# Designing a minibinder against an SRPBCC family protein

The target is an SRPBCC family protein from Actinomycetes.

Target sequence: MFPAVEYRRCEPARRGVSPDIEPVRREYQGDPVKFENVVTITRQPAEVFEYLARFENVPRWNYAISETRKLTRGPVGVGTRYRQTRTVPSPTTEEFEVVEIETDRRLVVVGDLASLHGRVTYELSGGDGMTKLANLMDLTAPPPLGLLAHLATRSIRSSVAANLSVLKDQLERSSR

Starting binder: MSERERLKEEAEEAVEAFEKFLPILLEKAKELVKKLFGSPEKQEYLNKFLEYLAREAVKIFHLQ

Here is the predicted structure of the unmutated complex.
């Protein structure tokens, strides 16, 4: 029942003319689904960060994404927005925005992931030719989808880990 | 073939298998709804809700 959700029962209004629907504050309510994956990449953090922050590269390592296009102009920074095309399970267009960026250390994006809201964090650490990349996924489901999201957590985590392994391989395969 | 391409093919096969299984599960669930609820109106509502949940499950279970 919490938080202070303003729910209105406007059932008759749904049947006909486009009525004046009272504004309802839209919040995703329910426990967030959180998980983390860590991968070690034999490259310097600056190299890993540069590749990862160029989100146009996402289709190269994420099997479900066919295109990622920057919508804003200029170098990547807070407020940079992207549109991506997902092909698995079915064709869908999604948008995400960079909300945090610390060069060579941290990237955070937020956006809709299917019917869920996602906050995706990448943290980089290390040196001496090595990077530890931690990817935190923080997903929020609207009712009644919370239970489905919790049940799917292991499946989602496994798929994200597989994509990160491809990312690792691509970075380590680059010529020197 | 690349590991990315292999992963995509595996995911597509999993989606296809899931989508073939869902009608079977839905028919069994609808049979139970018919046995438990006498009202055709209530049966129709619950059947549509089950269909909605099945569609969302396909998306959520195959998210990356």
């Amino acid at each position: 029942m919490f938080p202070a959700v303003e729910y209105r029962r406007c059932e008759p209004a749904r049947r006909g003319v486009s009525p004046d629907i009272e504004p309802v504050r839209r919040e995703y309510q329910g426990d967030p689904v959180k998980f983390e994956n860590v991968v070690t990449i034999t490259r310097q953090p600056a190299e890993v960060f540069e590749y990862l922050a160029r989100f146009e590269n996402v289709p190269r390592w994420n099997y479900a994404i066919s295109e990622t296009r920057k919508l804003t102009r200029g170098p990547v920074g807070v407020g940079t927005r992207y549109r991506q095309t997902r092909t698995v399970p079915s064709p869908t267009t999604e948008e995400f925005e960079v909300v945090e960026i610390e060069t060579d250390r941290r990237l955070v994006v937020v956006g809709d992931l299917a019917s869920l809201h996602g906050r995706v964090t990448y943290e980089l650490s290390g040196g001496d030719g090595m990077t530890k990349l931690a990817n935190l996924m923080d997903l929020t489901a609207p009712p009644p989808l919370g239970l489905l999201a919790h049940l799917a957590t292991r499946s989602i985590r496994s798929s994200v880990a597989a994509n990160l392994s491809v990312l690792k391989d691509q970075l380590e395969r680059s010529s020197r | 073939m690349s590991e990315r391409e292999r992963l995509k093919e595996e995911a597509e096969e999993a989606v296809e298998a899931f989508e073939k299984f869902l009608p079977i599960l839905l028919e069994k669930a609808k049979e139970l709804v018919k046995k438990l609820f006498g009202s055709p109106e209530k049966q129709e509502y619950l059947n549509k809700f089950l269909e909605y949940l099945a569609r969302e499950a396909v998306k959520i279970f195959h998210l990356q």

All structures here are computed rather than measured, so every effect on binding is a prediction.

## Mutant 1

How does predicted affinity change when the starting binder receives E3→R/K8→G?

Prediction: It falls sharply. In the template, meaning the best design so far, these first-helix residues both meet the target: E3 touches V166, and K8 lies against Y63 and V88. The mutant cannot be placed reliably. Glycine may destabilize the helix, but neither substitution is tested alone.

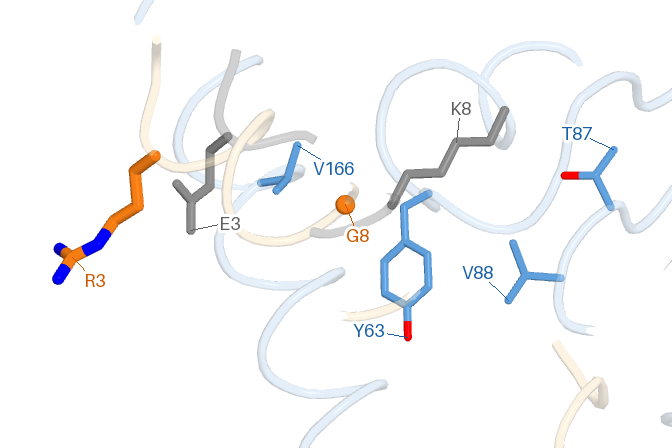
E3→R/K8→G laid onto the template's pose, with old side chains gray, new ones orange, and target Y63, V88 and V166 blue. Each close-up shows one of several predicted models, with close polar atoms joined by dashes; only those that persist from model to model count as bonds in the text.

## Mutant 2

Does E56→D/Q64→R tighten or loosen the modelled complex?

Prediction: It loosens it greatly. Binder E56, in the second helix, hydrogen-bonds to target S115, and the terminal Q64 to target R86. The mutant's binding position is uncertain. Aspartate may be too short to reach its partner, or arginine may repel R86.

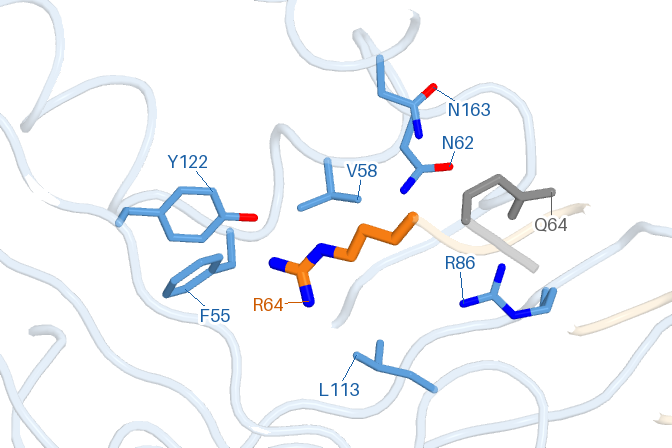
Q64→R with target N62, R86, L113 and N163.

## Mutant 3

Is E3→M/A57→P harmful or helpful?

Prediction: Very harmful, apparently. The template rests E3 on target V166 and A57 on target L148, while the mutant finds no convincing fit. Proline lacks the backbone NH that a helix needs, so disruption of the second helix is a plausible, unproven cause.

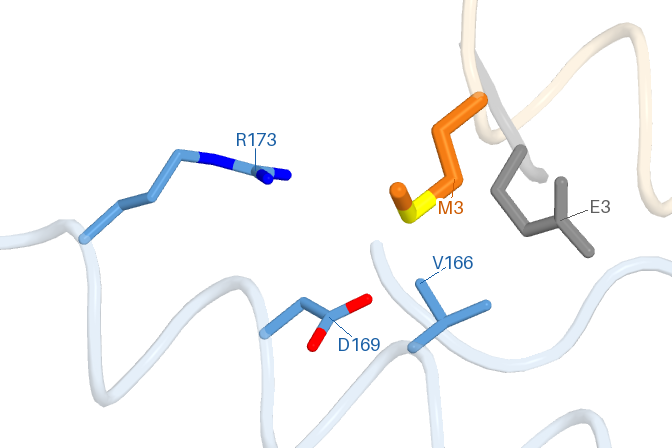
E3→M with target V166, D169 and R173.

## Mutant 4

How does I60→L/F61→L fare against the target compared with the template?

Prediction: It fares worse. Late in the second helix, position 60 trades target L145 for A152. Position 61 loses target L151 and A152, along with a backbone hydrogen bond to S155. New hydrogen bonds from binder H62 and Q64 do not compensate, suggesting that this hydrophobic patch is sensitive to side-chain shape.

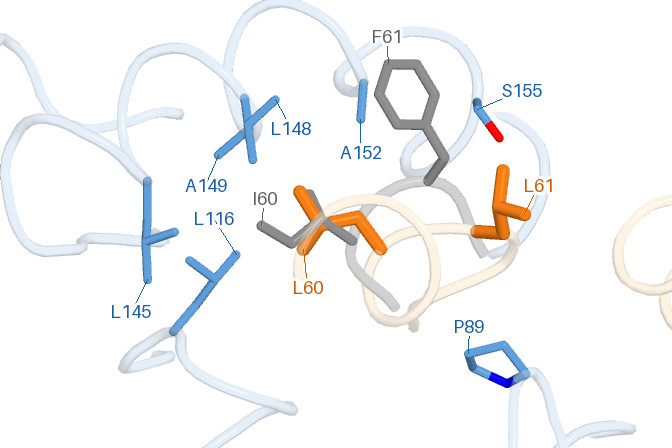
I60→L/F61→L with target P89, L116, L145, A152 and S155.

## Mutant 5

Does the L7→I/K59→L mutant bind less well than the template?

Prediction: Yes, far less well. In the first helix, I7 keeps target A162 but loses Y63. In the second, L59 settles against target P89, which lysine only grazed. Binder Q64 also loses its hydrogen bond to target R86. Either substitution could be responsible.

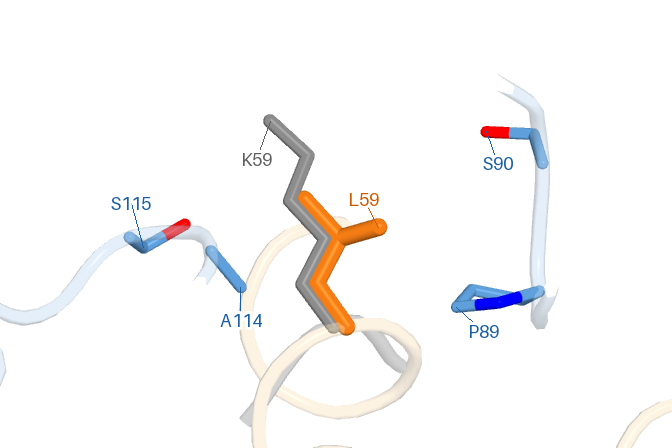
K59→L with target P89, S90, A114 and S115.

## Mutant 6

Would E56→V make a stronger or weaker candidate for binding?

Prediction: Much weaker, it seems. Binder E56 hydrogen-bonds to target S115 and leans on L145; with valine, no dependable complex emerges. Valine's side chain cannot form that bond and suits helices less well, so glutamate's reach and polar tip probably matter.

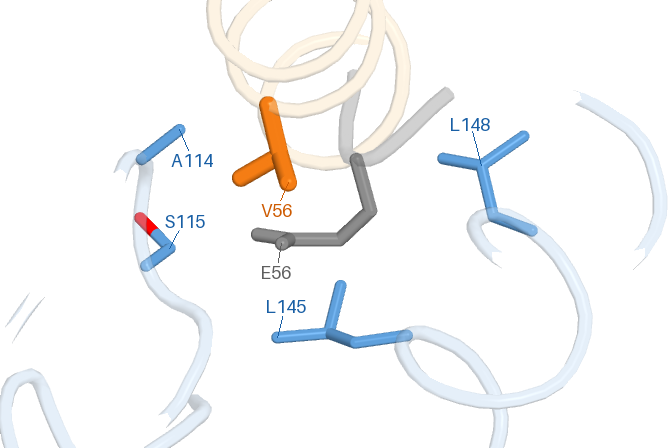
E56→V with target A114, S115, L145 and L148.

## Mutant 7

What happens to predicted affinity with L7→S?

Prediction: It falls steeply. Binder L7 sits against target Y63 and A162, and the mutant has no well-defined placement. Small, polar serine presumably leaves this hydrophobic spot unfilled. The starting binder is still the template.

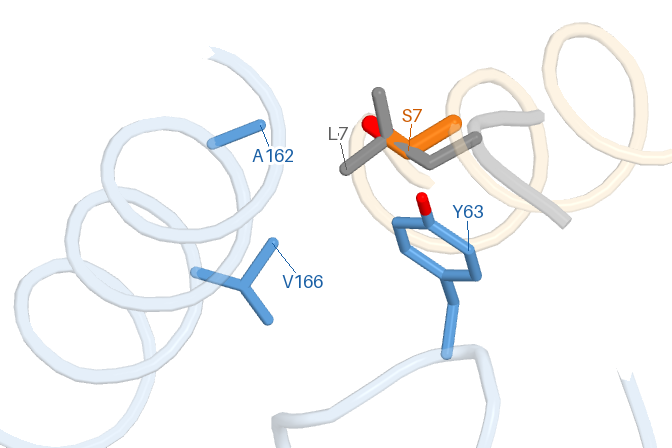
L7→S laid onto the template's pose, with target Y63, A162 and V166.

## Mutant 8

In the model, does H62→F tighten or loosen the complex?

Prediction: It tightens the complex. At the end of the binder's second helix, both rings lie against target P89. The partner is unchanged, so the likely advantage is that nonpolar phenylalanine better matches proline's hydrocarbon ring. This mutant becomes the template.

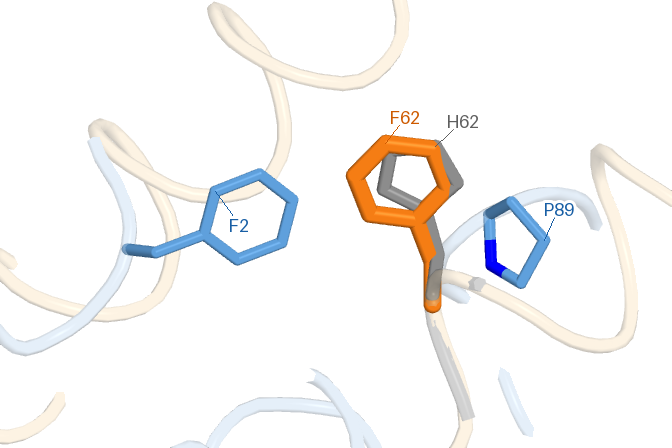
H62→F with target F2 and P89.

## Mutant 9

Does L7→I/I60→L harm or help binding?

Prediction: It harms it, apparently. Binder I7 retains target Y63 and A162, while position 60 exchanges target L145 for A149. Mutant 4 also lost that L145 contact, hinting that isoleucine fits position 60 better, though neither mutant isolates the substitution.

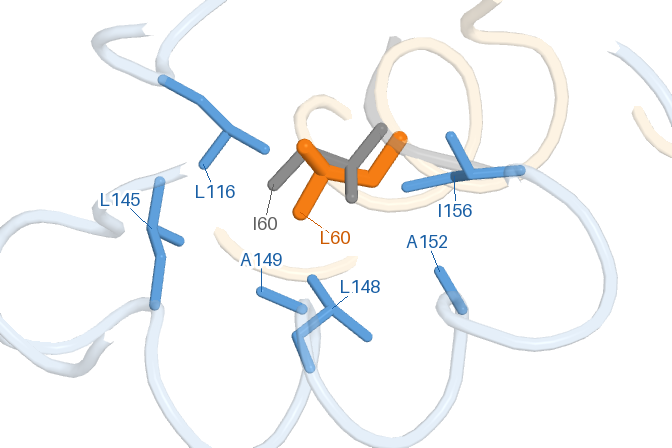
I60→L with target L116, L145, L148 and A149.

## Mutant 10

Compared with the template, how does E12→M/I60→F fare?

Prediction: It fares far worse. First-helix M12 engages target V88, which glutamate hardly reached. Binder F60 keeps isoleucine's partners and adds target S115, A141 and A149. These extra contacts do not explain the decline, although the larger ring may crowd the site.

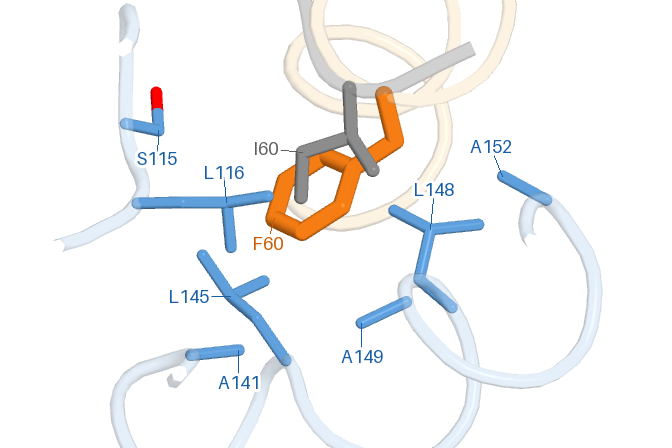
I60→F with target S115, L116, A141, L145, L148 and A149.

## Mutant 11

Does the L63→I/Q64→A mutant bind less well than the template?

Prediction: No, it binds better. In the binder's tail, I63 keeps target L113, L116 and I156 and adds A114. Binder A64 gives up glutamine's hydrogen bonds to target Y63 and R86, but its backbone bonds to target N62 and R86. A small final residue may let the tail seat better, though the credit cannot be divided. Both substitutions enter the template.

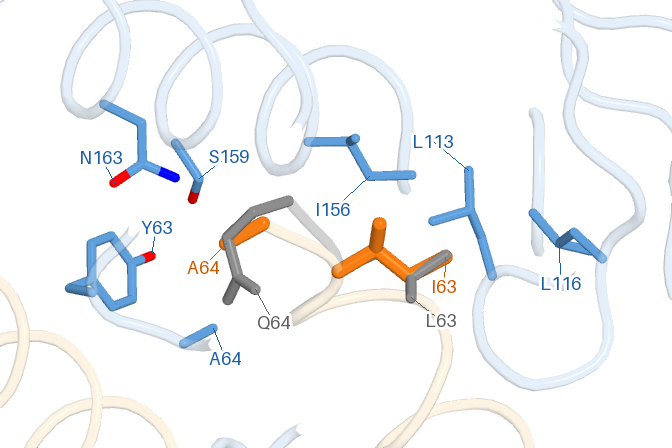
L63→I/Q64→A with target Y63, L113, L116 and I156.

## Mutant 12

Is K8→E/L53→I a stronger or weaker candidate?

Prediction: Neither; it seems equivalent. Binder position 8 draws back from target Y63 and V88, and second-helix position 53 from target L148, which binder F61 now reaches. The weakened contacts appear dispensable or compensated. The template stays as it is.

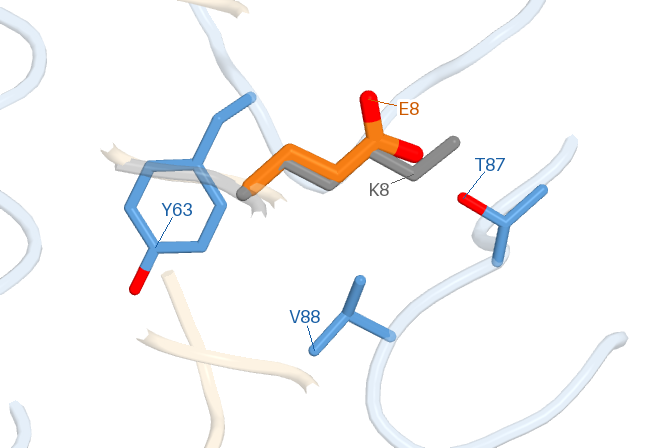
K8→E with target Y63, T87 and V88.

## Mutant 13

How does predicted affinity respond to E3→K/P23→A?

Prediction: It rises. Binder K3 still touches target V166 and adds a hydrogen bond to S165 and a salt bridge with D169, an acid that glutamate may have repelled. Position 23 has no lasting target contact before or after, but removing proline could steady the first helix. Either may contribute, and both are carried forward.

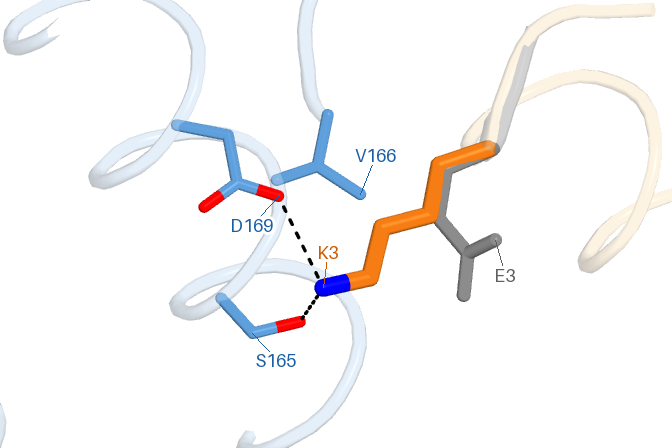
E3→K with target S165, V166 and D169.

## Mutant 14

Does E12→L/I63→L tighten or loosen the complex?

Prediction: Neither; the modelled complex is about as tight. Binder L12 gains firmer contact with target V88, while L63 lets go of target A114 and L116. The effects may cancel, or both may be small. Neither substitution is kept.

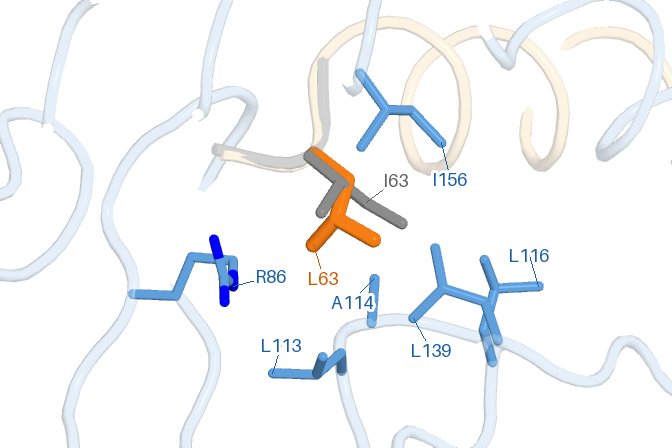
I63→L with target L113, A114, L116 and I156.

## Mutant 15

Is V58→L harmful or helpful?

Prediction: Neither, apparently. From the binder's second helix, either side chain rests on target P89, and leucine's extra carbon finds no new partner. The template retains valine.

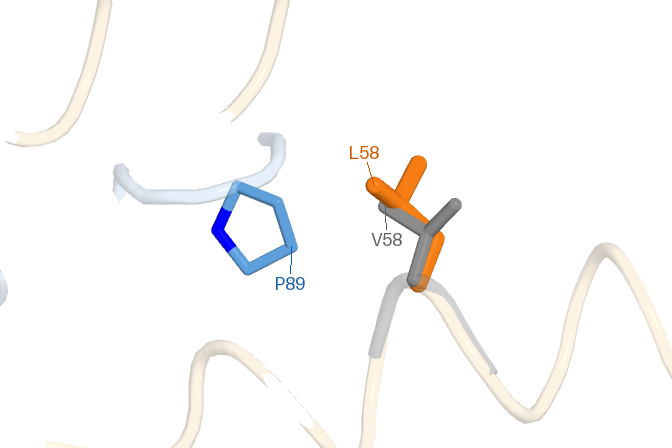
V58→L with target P89.

## Mutant 16

How does K3→R/R4→V fare beside the template?

Prediction: It fares about equally. Binder R3 preserves the salt bridge with target D169 and engages S165 more fully. Binder V4 touches target W61 and Y63 but lacks arginine's hydrogen bonds to the backbone of target P59 and I65. Binder K8 also leaves Y63. Gains may offset losses, and the template is unchanged.

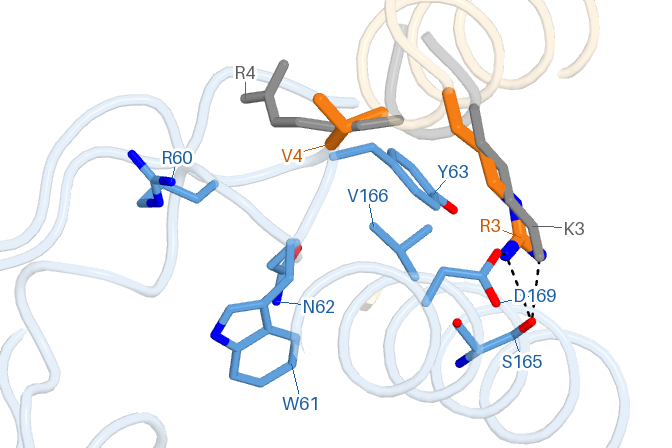
K3→R/R4→V with target W61, Y63, S165 and D169.

## What the target wants

The best design carries E3→K/P23→A/H62→F/L63→I/Q64→A. It is predicted to bind far better than the starting binder, with a confidently modelled interface.

Final binder: MSKRERLKEEAEEAVEAFEKFLAILLEKAKELVKKLFGSPEKQEYLNKFLEYLAREAVKIFFIA

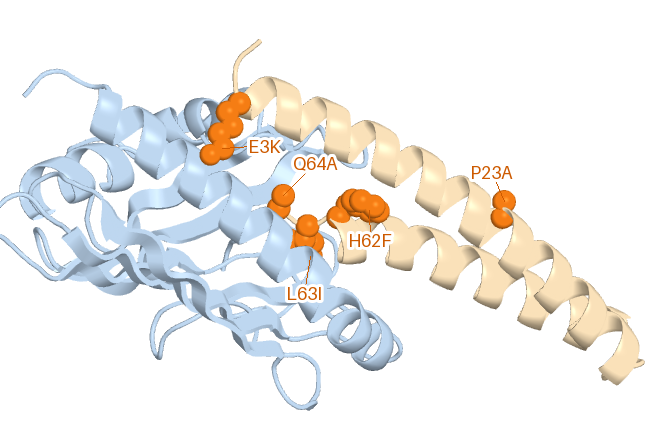
The final complex, with the target pale blue, the binder pale orange, and side chains that differ from the start as orange spheres.

Along the binder's first helix, the predictions favor leucine at 7 against target Y63 and A162, and probably a positive residue at 3 facing target D169. Along the second, they favor glutamate at 56 reaching target S115, with I60 and F61 covering the hydrophobic patch of target L116, L145, L148, L151 and A152. Against target P89, phenylalanine beats histidine at 62, while valine or leucine serves at 58. In the tail, they favor a branched hydrophobic residue at 63 paired with alanine at 64, whose backbone supplies hydrogen bonds.

The predictions argue against serine at 7 and valine at 56. With less certainty, because the substitutions came in pairs, they also disfavor glycine or proline within the helices, isoleucine at 7, aspartate at 56, leucine or phenylalanine at 60, leucine at 61 and arginine at 64. Matching the target's shape and polarity appears to count for more than simply adding contacts.